Swaps in an antibody Fv against a putative bacterial pterin-4-alpha-carbinolamine dehydratase

The starting design was an antibody Fv: VH: DVQLQESGPSLVKPSQTLSLTCSVTGDSIKGRIWSWIRKFPGNRLEYMGYVFLASITEYNPSLKSRISITRDTSKNQYYLDLNSVTTEDTATYYCANMLLGYWGQGTLVTVSA VL: DIVLTQSPATLSVTPGNSVSLSCRASQSVGEYFHWYQQKSHESPRLLIKAVNERASGIPSRFSGSGSGTDFTLSINSVETEDFGMYFCQQSYRGLYTFGGGTKLEIK

Its target was a putative bacterial pterin-4-alpha-carbinolamine dehydratase: MSRLSEEDIRMWLASGDLPGWRFDRGEIFKNFKFGTFMEAIAFIDRIAEKAEAANHHPDLENHYNRVRVALHTWNENAVTDKDISLAREIESAAGRPQSDG

The predicted pose of the binder on its target:
């Protein structure tokens, strides 16, 4: 498990591997928008499965058809490779990204 | 400041493994994305893949069954292994940090019996 | 995979004239879209990153534009040093691909 510097995180996010993810106050996060509330809930269920499999869990906020996903490693008080790996799984669970205009 | 240099064999026989080294000077390879790209005769570029941290890689799907990209932070180097090569793997191979725009000068590898 | 289609394949131009090179993506790539130049016997050189941001040291005669799936590299007042190959490249979701290239040659 490797801690990442803020500079390295920002450079990696600029690569496009995790499109739309941002870094702020020790966390990486993204806001997802779906067409319906039920689509948002289904996305949360898919995230839950991946988080349990990885034994690593995001902070989740759901507001109707919007879901905010945030990641950091609690006992490191930082973003680590576990956070990056789970974020990649979460992107896979989202499928095609939605505009957040 | 940052310099990348490819090294390895210029001639490899079919069915063997092509192994290349990228030596990086002027900055640490830790925490950054390091790529391999190749240029075929006829000026076609193909992105091969990257390594980011020891455990995070992404490979071109067409190469996924036979490519491995690894790194050694103590030597500040990263590597390409391409298994089971054929004459169609003849190309100039580049190592690069594409976000910062740093490229090695390239090394021609010919696959020939 | 995201396919990048560049046009034209070859573009002949007299120095001093302006040109535009096109690249179309098979699906939206957002701002994860870049342009490279490669002259004979040289490594690729990053020209434009993130659609319209010139890389360090790139002359202002180069500019990028576009969005979604349609992107353009513009070269105002082509100079003799600009002849060579131009490639578009996308980095969306880490599955990077290059276009087939446009050869810019003297008319």

All structures and binding outcomes here were computed, not measured. Numbering is sequential along each chain, and binder residues are marked VH or VL.

The heavy-chain loops lay across two target helices, one carrying M11 and W12, the other D81, I84 and R88. The light chain met the end of the first helix and the following loop, from target S15 to G20.

Round 1. The swaps were F to Y at VH position 52, which had rested against target W12, and Y to D at VL position 32, which had contacted target G16, P19 and G20. Computed binding went down sharply, and no reliable pose emerged. Burying a hydroxyl or replacing a ring with a charge could each have been costly.

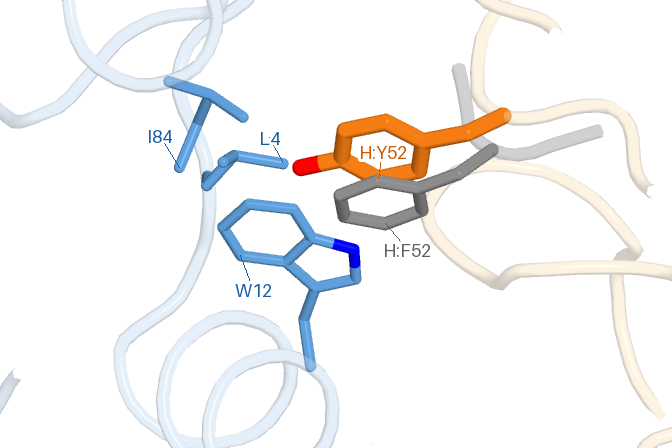
VH F52 (gray) to Y (orange), overlaid on the earlier pose, with target L4, W12 and I84 (blue). In every panel, a dashed line is a polar contact in that particular model; the discussion ignores those that don't recur across predictions.

Round 2. VH took Y to L at position 50 and F to G at position 52. The tyrosine had hydrogen-bonded to target D17 and R88, and the phenylalanine had met target W12. The pair was predicted to impair binding. Its placement was uncertain, but leucine cannot make those bonds and glycine has no side chain to pack.

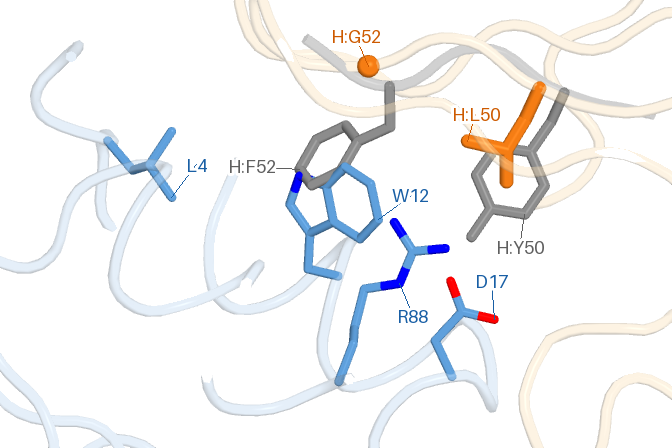
VH Y50 to L and F52 to G, with target W12, D17 and R88.

Round 3. L to D at VH position 100, which had leaned on target M11, accompanied G to T at VL position 94, which had grazed target G16 and D17. The variant came out behind in the prediction. Aspartate only brushed target M11 and threonine target D17, suggesting hydrophobic packing lost without compensation.

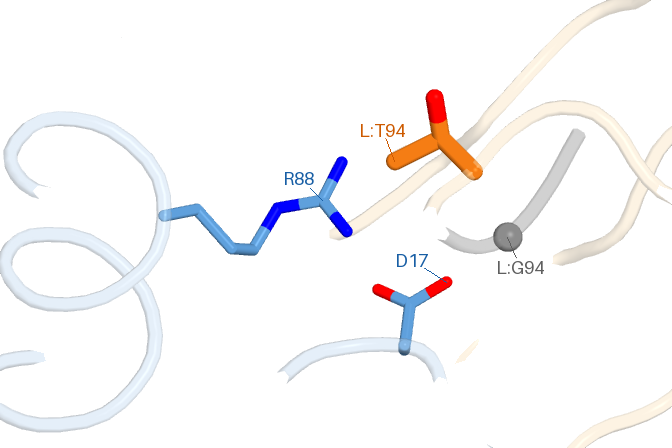
VL G94 to T, with target D17 and R88.

Round 4. VH took K to E at position 30 and G to D at position 31, both previously brushing target D8. VL took Y to I at position 32 and G to E at position 94, both along the target's G16 loop. The set was predicted to destabilize the complex greatly. No dependable pose remained, perhaps because target D8 and D17 repelled the new carboxylates.

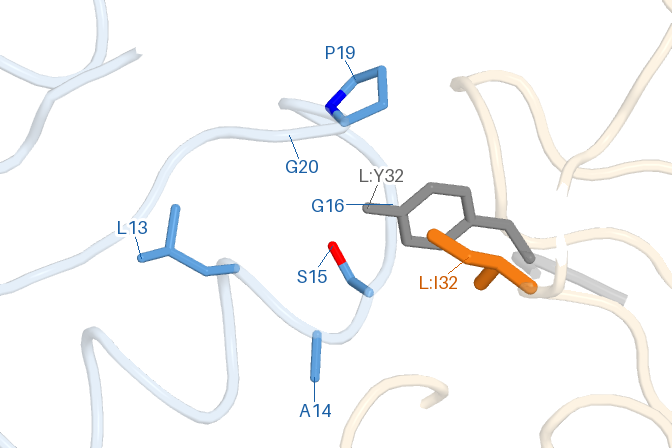
VL Y32 to I, overlaid on the earlier pose, with target G16, P19 and G20.

Round 5. G to T at VH position 31, which had scarcely reached target D8, came with Y to F at VL position 32, which had covered target G16 and P19 and hydrogen-bonded to the G20 backbone. Computed binding went up, and this became the reference. Threonine packed against target L4 and D8 and hydrogen-bonded to D8, while phenylalanine traded the bond for added contact with target A14 and S15. Either gain could have been responsible.

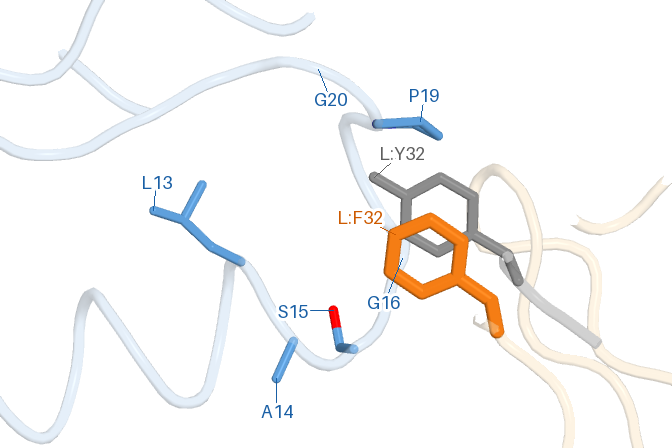
VL Y32 to F, with target A14, S15, G16 and P19.

Round 6. The swaps were R to K at VH position 32, then salt-bridged to target E7 and D8, and G to E at VL position 30, which had no lasting contact. They were predicted to be neutral and were not kept. Lysine held target D8 and glutamate grazed target P19, so the bridge to target E7 seemed dispensable.

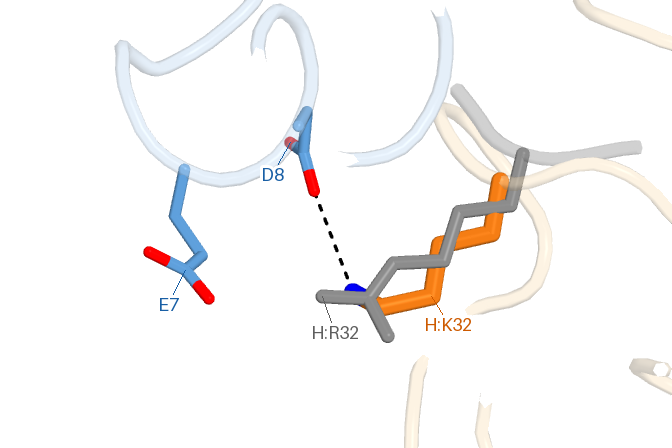
VH R32 to K, with target E7 and D8.

Round 7. Y to D at VH position 50 was paired with S to E at VL position 91. Tyrosine had hydrogen-bonded to target D17 and R88, serine to the target S15 backbone. The pair was predicted to be strongly deleterious and could not be placed reliably. Lost hydrogen bonds and negative charge near target D17 were plausible causes.

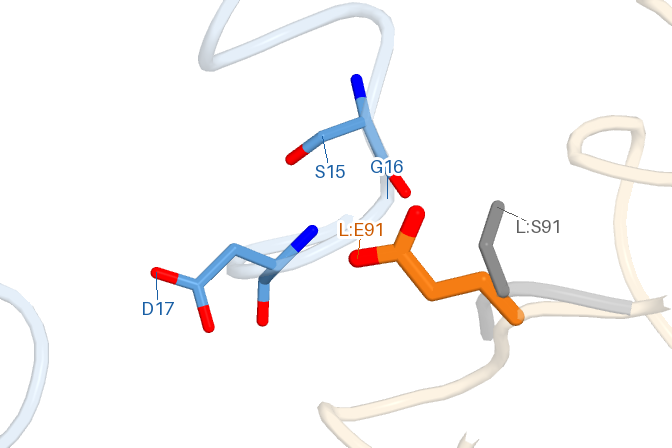
VL S91 to E, overlaid on the earlier pose, with target S15, G16 and D17.

Round 8. VL took S to Y at position 91, the partner of the target S15 backbone, and G to E at position 94, lightly touching target G16 and D17. Computed binding fell steeply. Tyrosine lay against target S15 and G16 without the hydrogen bond, glutamate grazed target D17, and VH R32 lost its bridge to target D8. Bulk or charge repulsion may have shifted the Fv.

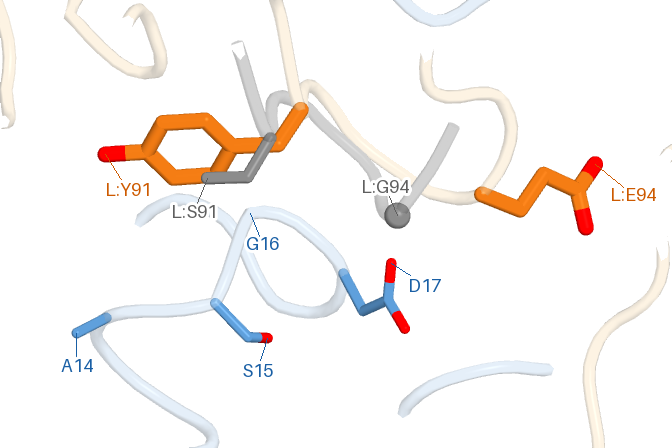
VL S91 to Y and G94 to E, with target S15, G16 and D17.

Round 9. The swaps were K to Y at VH position 30, I to S at VH position 33, Y to N at VH position 50 and G to Q at VL position 94. Only VH Y50 had made firm contacts, with target D17 and R88. The variant came out far behind in the prediction, without a trustworthy pose. Asparagine was probably too short to replace tyrosine, though the other swaps may have contributed.

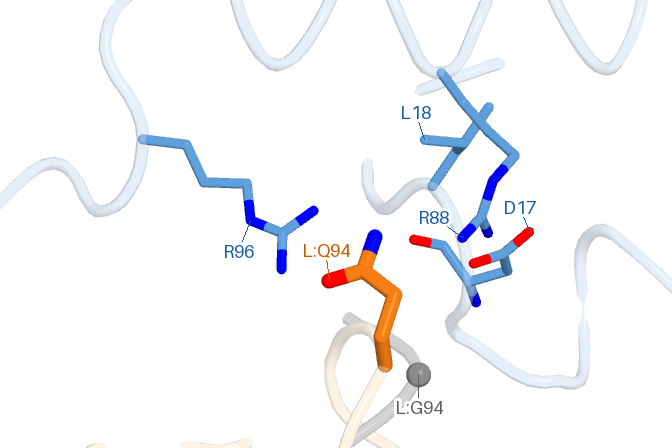
VL G94 to Q, overlaid on the earlier pose, with target D17, L18, R88 and R96.

Round 10. VL took R to Q at position 93, which had salt-bridged to target E91 near target R96, and L to W at position 95, which had skimmed target R96. Computed binding held level, and the reference stayed. Glutamine kept arginine's backbone bond to target G16 and contact with P19, while tryptophan found no stable partner. Losing both an attraction and a repulsion may have balanced out.

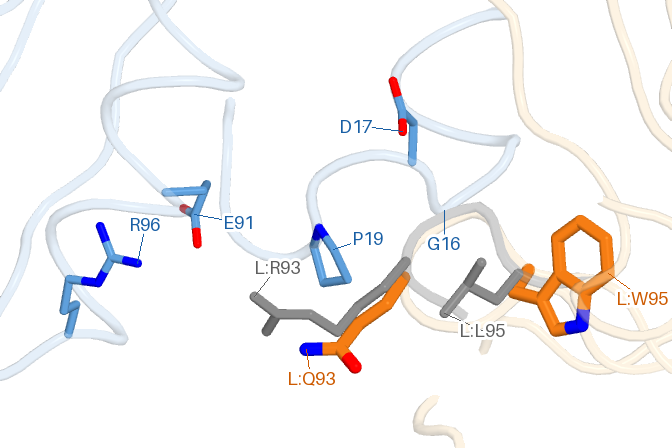
VL R93 to Q and L95 to W, with target G16, P19, E91 and R96.

Round 11. VH took R to K at position 32 (bridged to target E7 and D8), A to G at position 54 (grazing target D81) and E to N at position 58 (bridged to target R88). VL took L to R at position 95 (grazing target R96). The set was predicted to improve binding and became the reference. Lysine kept target D8, asparagine brushed target D17, and the other two made no lasting contact. VH I33, Y50 and L53 gained packing on target W12, D17 and L4, respectively. Removing an acid near target D17 may have helped, but that swap was not isolated.

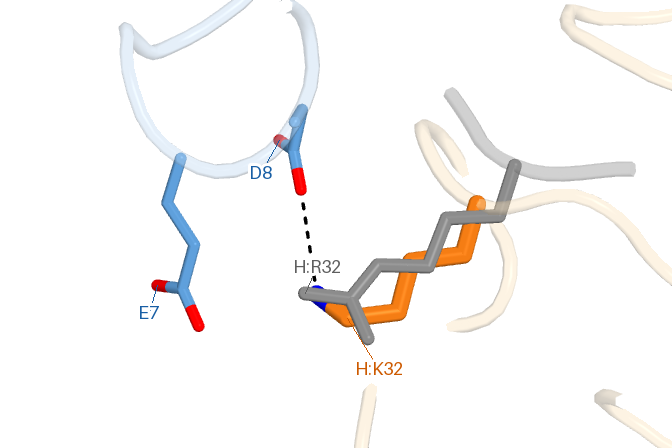
VH R32 to K, beside target E7 and D8.

Round 12. T to W at VH position 57, whose backbone had bonded to target R88, came with S to Y at VL position 91, which had bonded to target S15. Computed binding dropped far below the reference, leaving the pose unresolved. As in round 8, a ring at VL position 91 may have crowded the target.

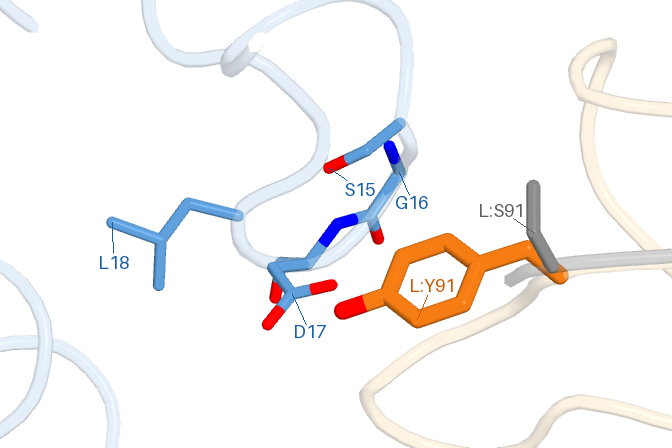
VL S91 to Y, overlaid on the earlier pose, with target S15, G16 and D17.

Round 13. VH took T to I at position 31 (bonded to target D8), L to F at position 53 (against target L4 and D81), T to E at position 57 (backbone-bonded to target R88) and L to V at position 99 (against target M11, A14 and S15). Together they were predicted to destabilize the complex. Both hydrogen bonds disappeared, phenylalanine exchanged target L4 for S2, and valine missed target A14. These losses apparently outweighed new bonds from VL.

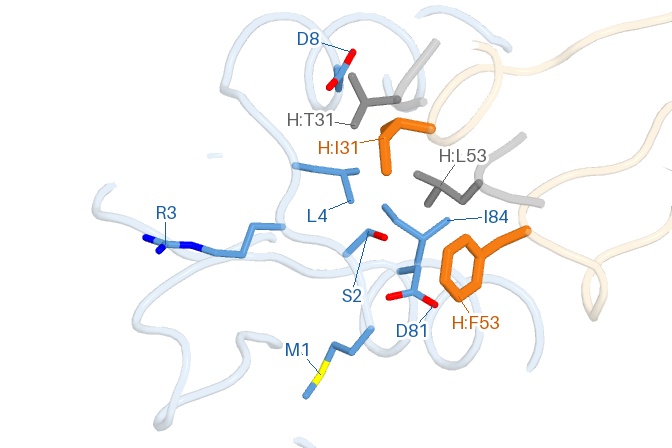
VH T31 to I and L53 to F, with target S2, L4, D8 and D81.

Round 14. The swaps were I to Q at VH position 56, which had rested on target I84 and R88, and Y to H at VL position 96, which had skimmed target S15 and D17. They were predicted to be beneficial and entered the reference. Glutamine hydrogen-bonded to target R88 and the D81 backbone and packed against S85, while VH F52 picked up target I84. Histidine only grazed target D17, making the amide's fit to this polar helix face the likelier explanation, though it was never tested alone.

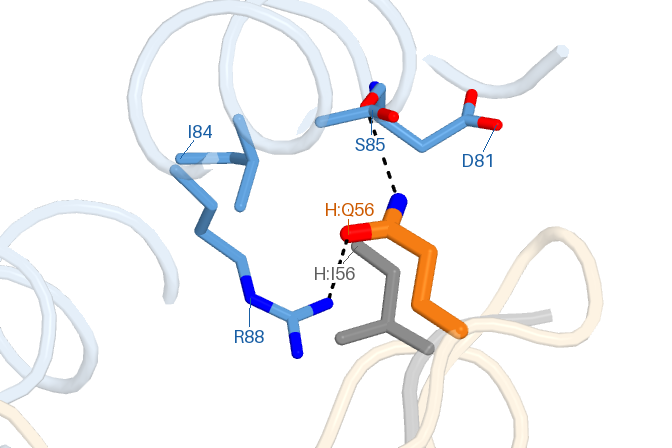
VH I56 to Q, with target D81, I84, S85 and R88.

Round 15. F to R at VH position 52, by then nestled among target L4, W12 and I84, accompanied S to I at VL position 91, bonded to target S15. The pair was predicted to impair binding severely, and no convincing pose was found. A charge probably suited that hydrophobic patch poorly, and isoleucine lacked serine's hydroxyl.

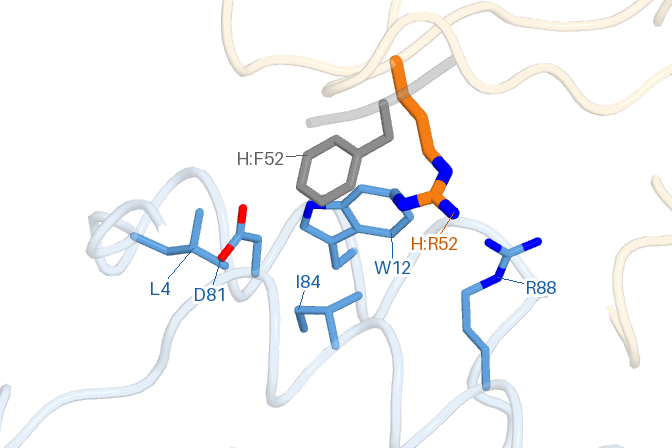
VH F52 to R, with target L4, W12 and I84.

Round 16. VH took Q to I at position 56, which had bonded to target D81 and R88. VL took G to E at position 30 (no lasting contact), F to Y at position 32 (against target A14, G16 and P19) and H to Y at position 96 (grazing target D17). Computed binding went down. Isoleucine returned to target I84 and R88, glutamate brushed target P19, VL Y32 kept the packing, and VL Y96 bonded to target D17. Losing glutamine's hydrogen bonds was a likely cost, consistent with round 14.

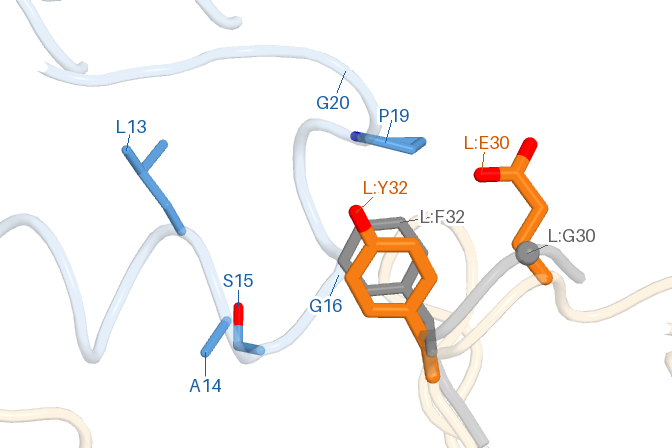
VL F32 to Y and G30 to E, with target A14, G16 and P19.

Round 17. VH took L to V at position 53, which had contacted target S2 and D81, and N to T at position 97, which had just reached target M11. The variant came out far behind in the prediction. Valine kept only target D81, and threonine made no steady contact. VH Y50 lost packing on target R88, VH Q56 its bond to target D81, and VH L99 its packing on target M11. The two beta-branched side chains may have reshaped the loops, since their own contacts hardly explained so large a drop.

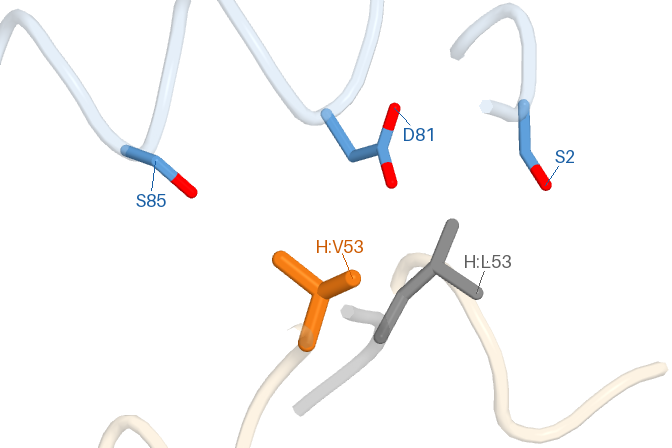
VH L53 to V, with target S2, D81 and S85.

The best design was the round 14 reference, carrying the swaps of rounds 5, 11 and 14: VH: DVQLQESGPSLVKPSQTLSLTCSVTGDSIKTKIWSWIRKFPGNRLEYMGYVFLGSQTNYNPSLKSRISITRDTSKNQYYLDLNSVTTEDTATYYCANMLLGYWGQGTLVTVSA VL: DIVLTQSPATLSVTPGNSVSLSCRASQSVGEFFHWYQQKSHESPRLLIKAVNERASGIPSRFSGSGSGTDFTLSINSVETEDFGMYFCQQSYRGRHTFGGGTKLEIK

It came out far ahead of the start in the prediction, with a confidently modelled interface.

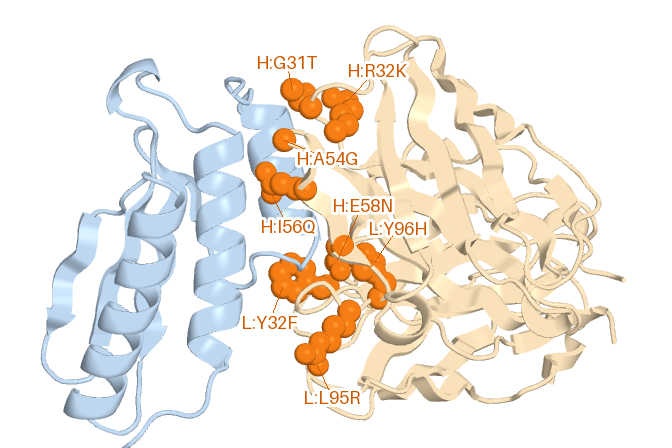
The final complex, with the target pale blue, the binder pale orange and side chains changed from the start as orange spheres.

The predictions favored a hydrophobic center: VH F52 against target L4, W12 and I84, with VH I33 and L99 on target M11. Around it they favored neutral hydrogen-bonding side chains, namely VH T31 for target D8, VH Y50 for target D17 and R88, and VH Q56 for target D81 and R88. A positive residue at VH position 32 suited target D8, and leucine at VH position 53 reached target S2 and D81. Along target S15 to P19, the preference was for an aromatic ring at VL position 32, a small hydroxyl at VL position 91, and backbone bonds to target G16 from VL position 93 and VL G94.

The predictions disfavored new acids near target D8 or D17, larger side chains at VL positions 91 and 94, shorter ones at VH positions 53 and 99, and every tested replacement of VH Y50 or F52. Because swaps always came in groups, each of these preferences remained an inference.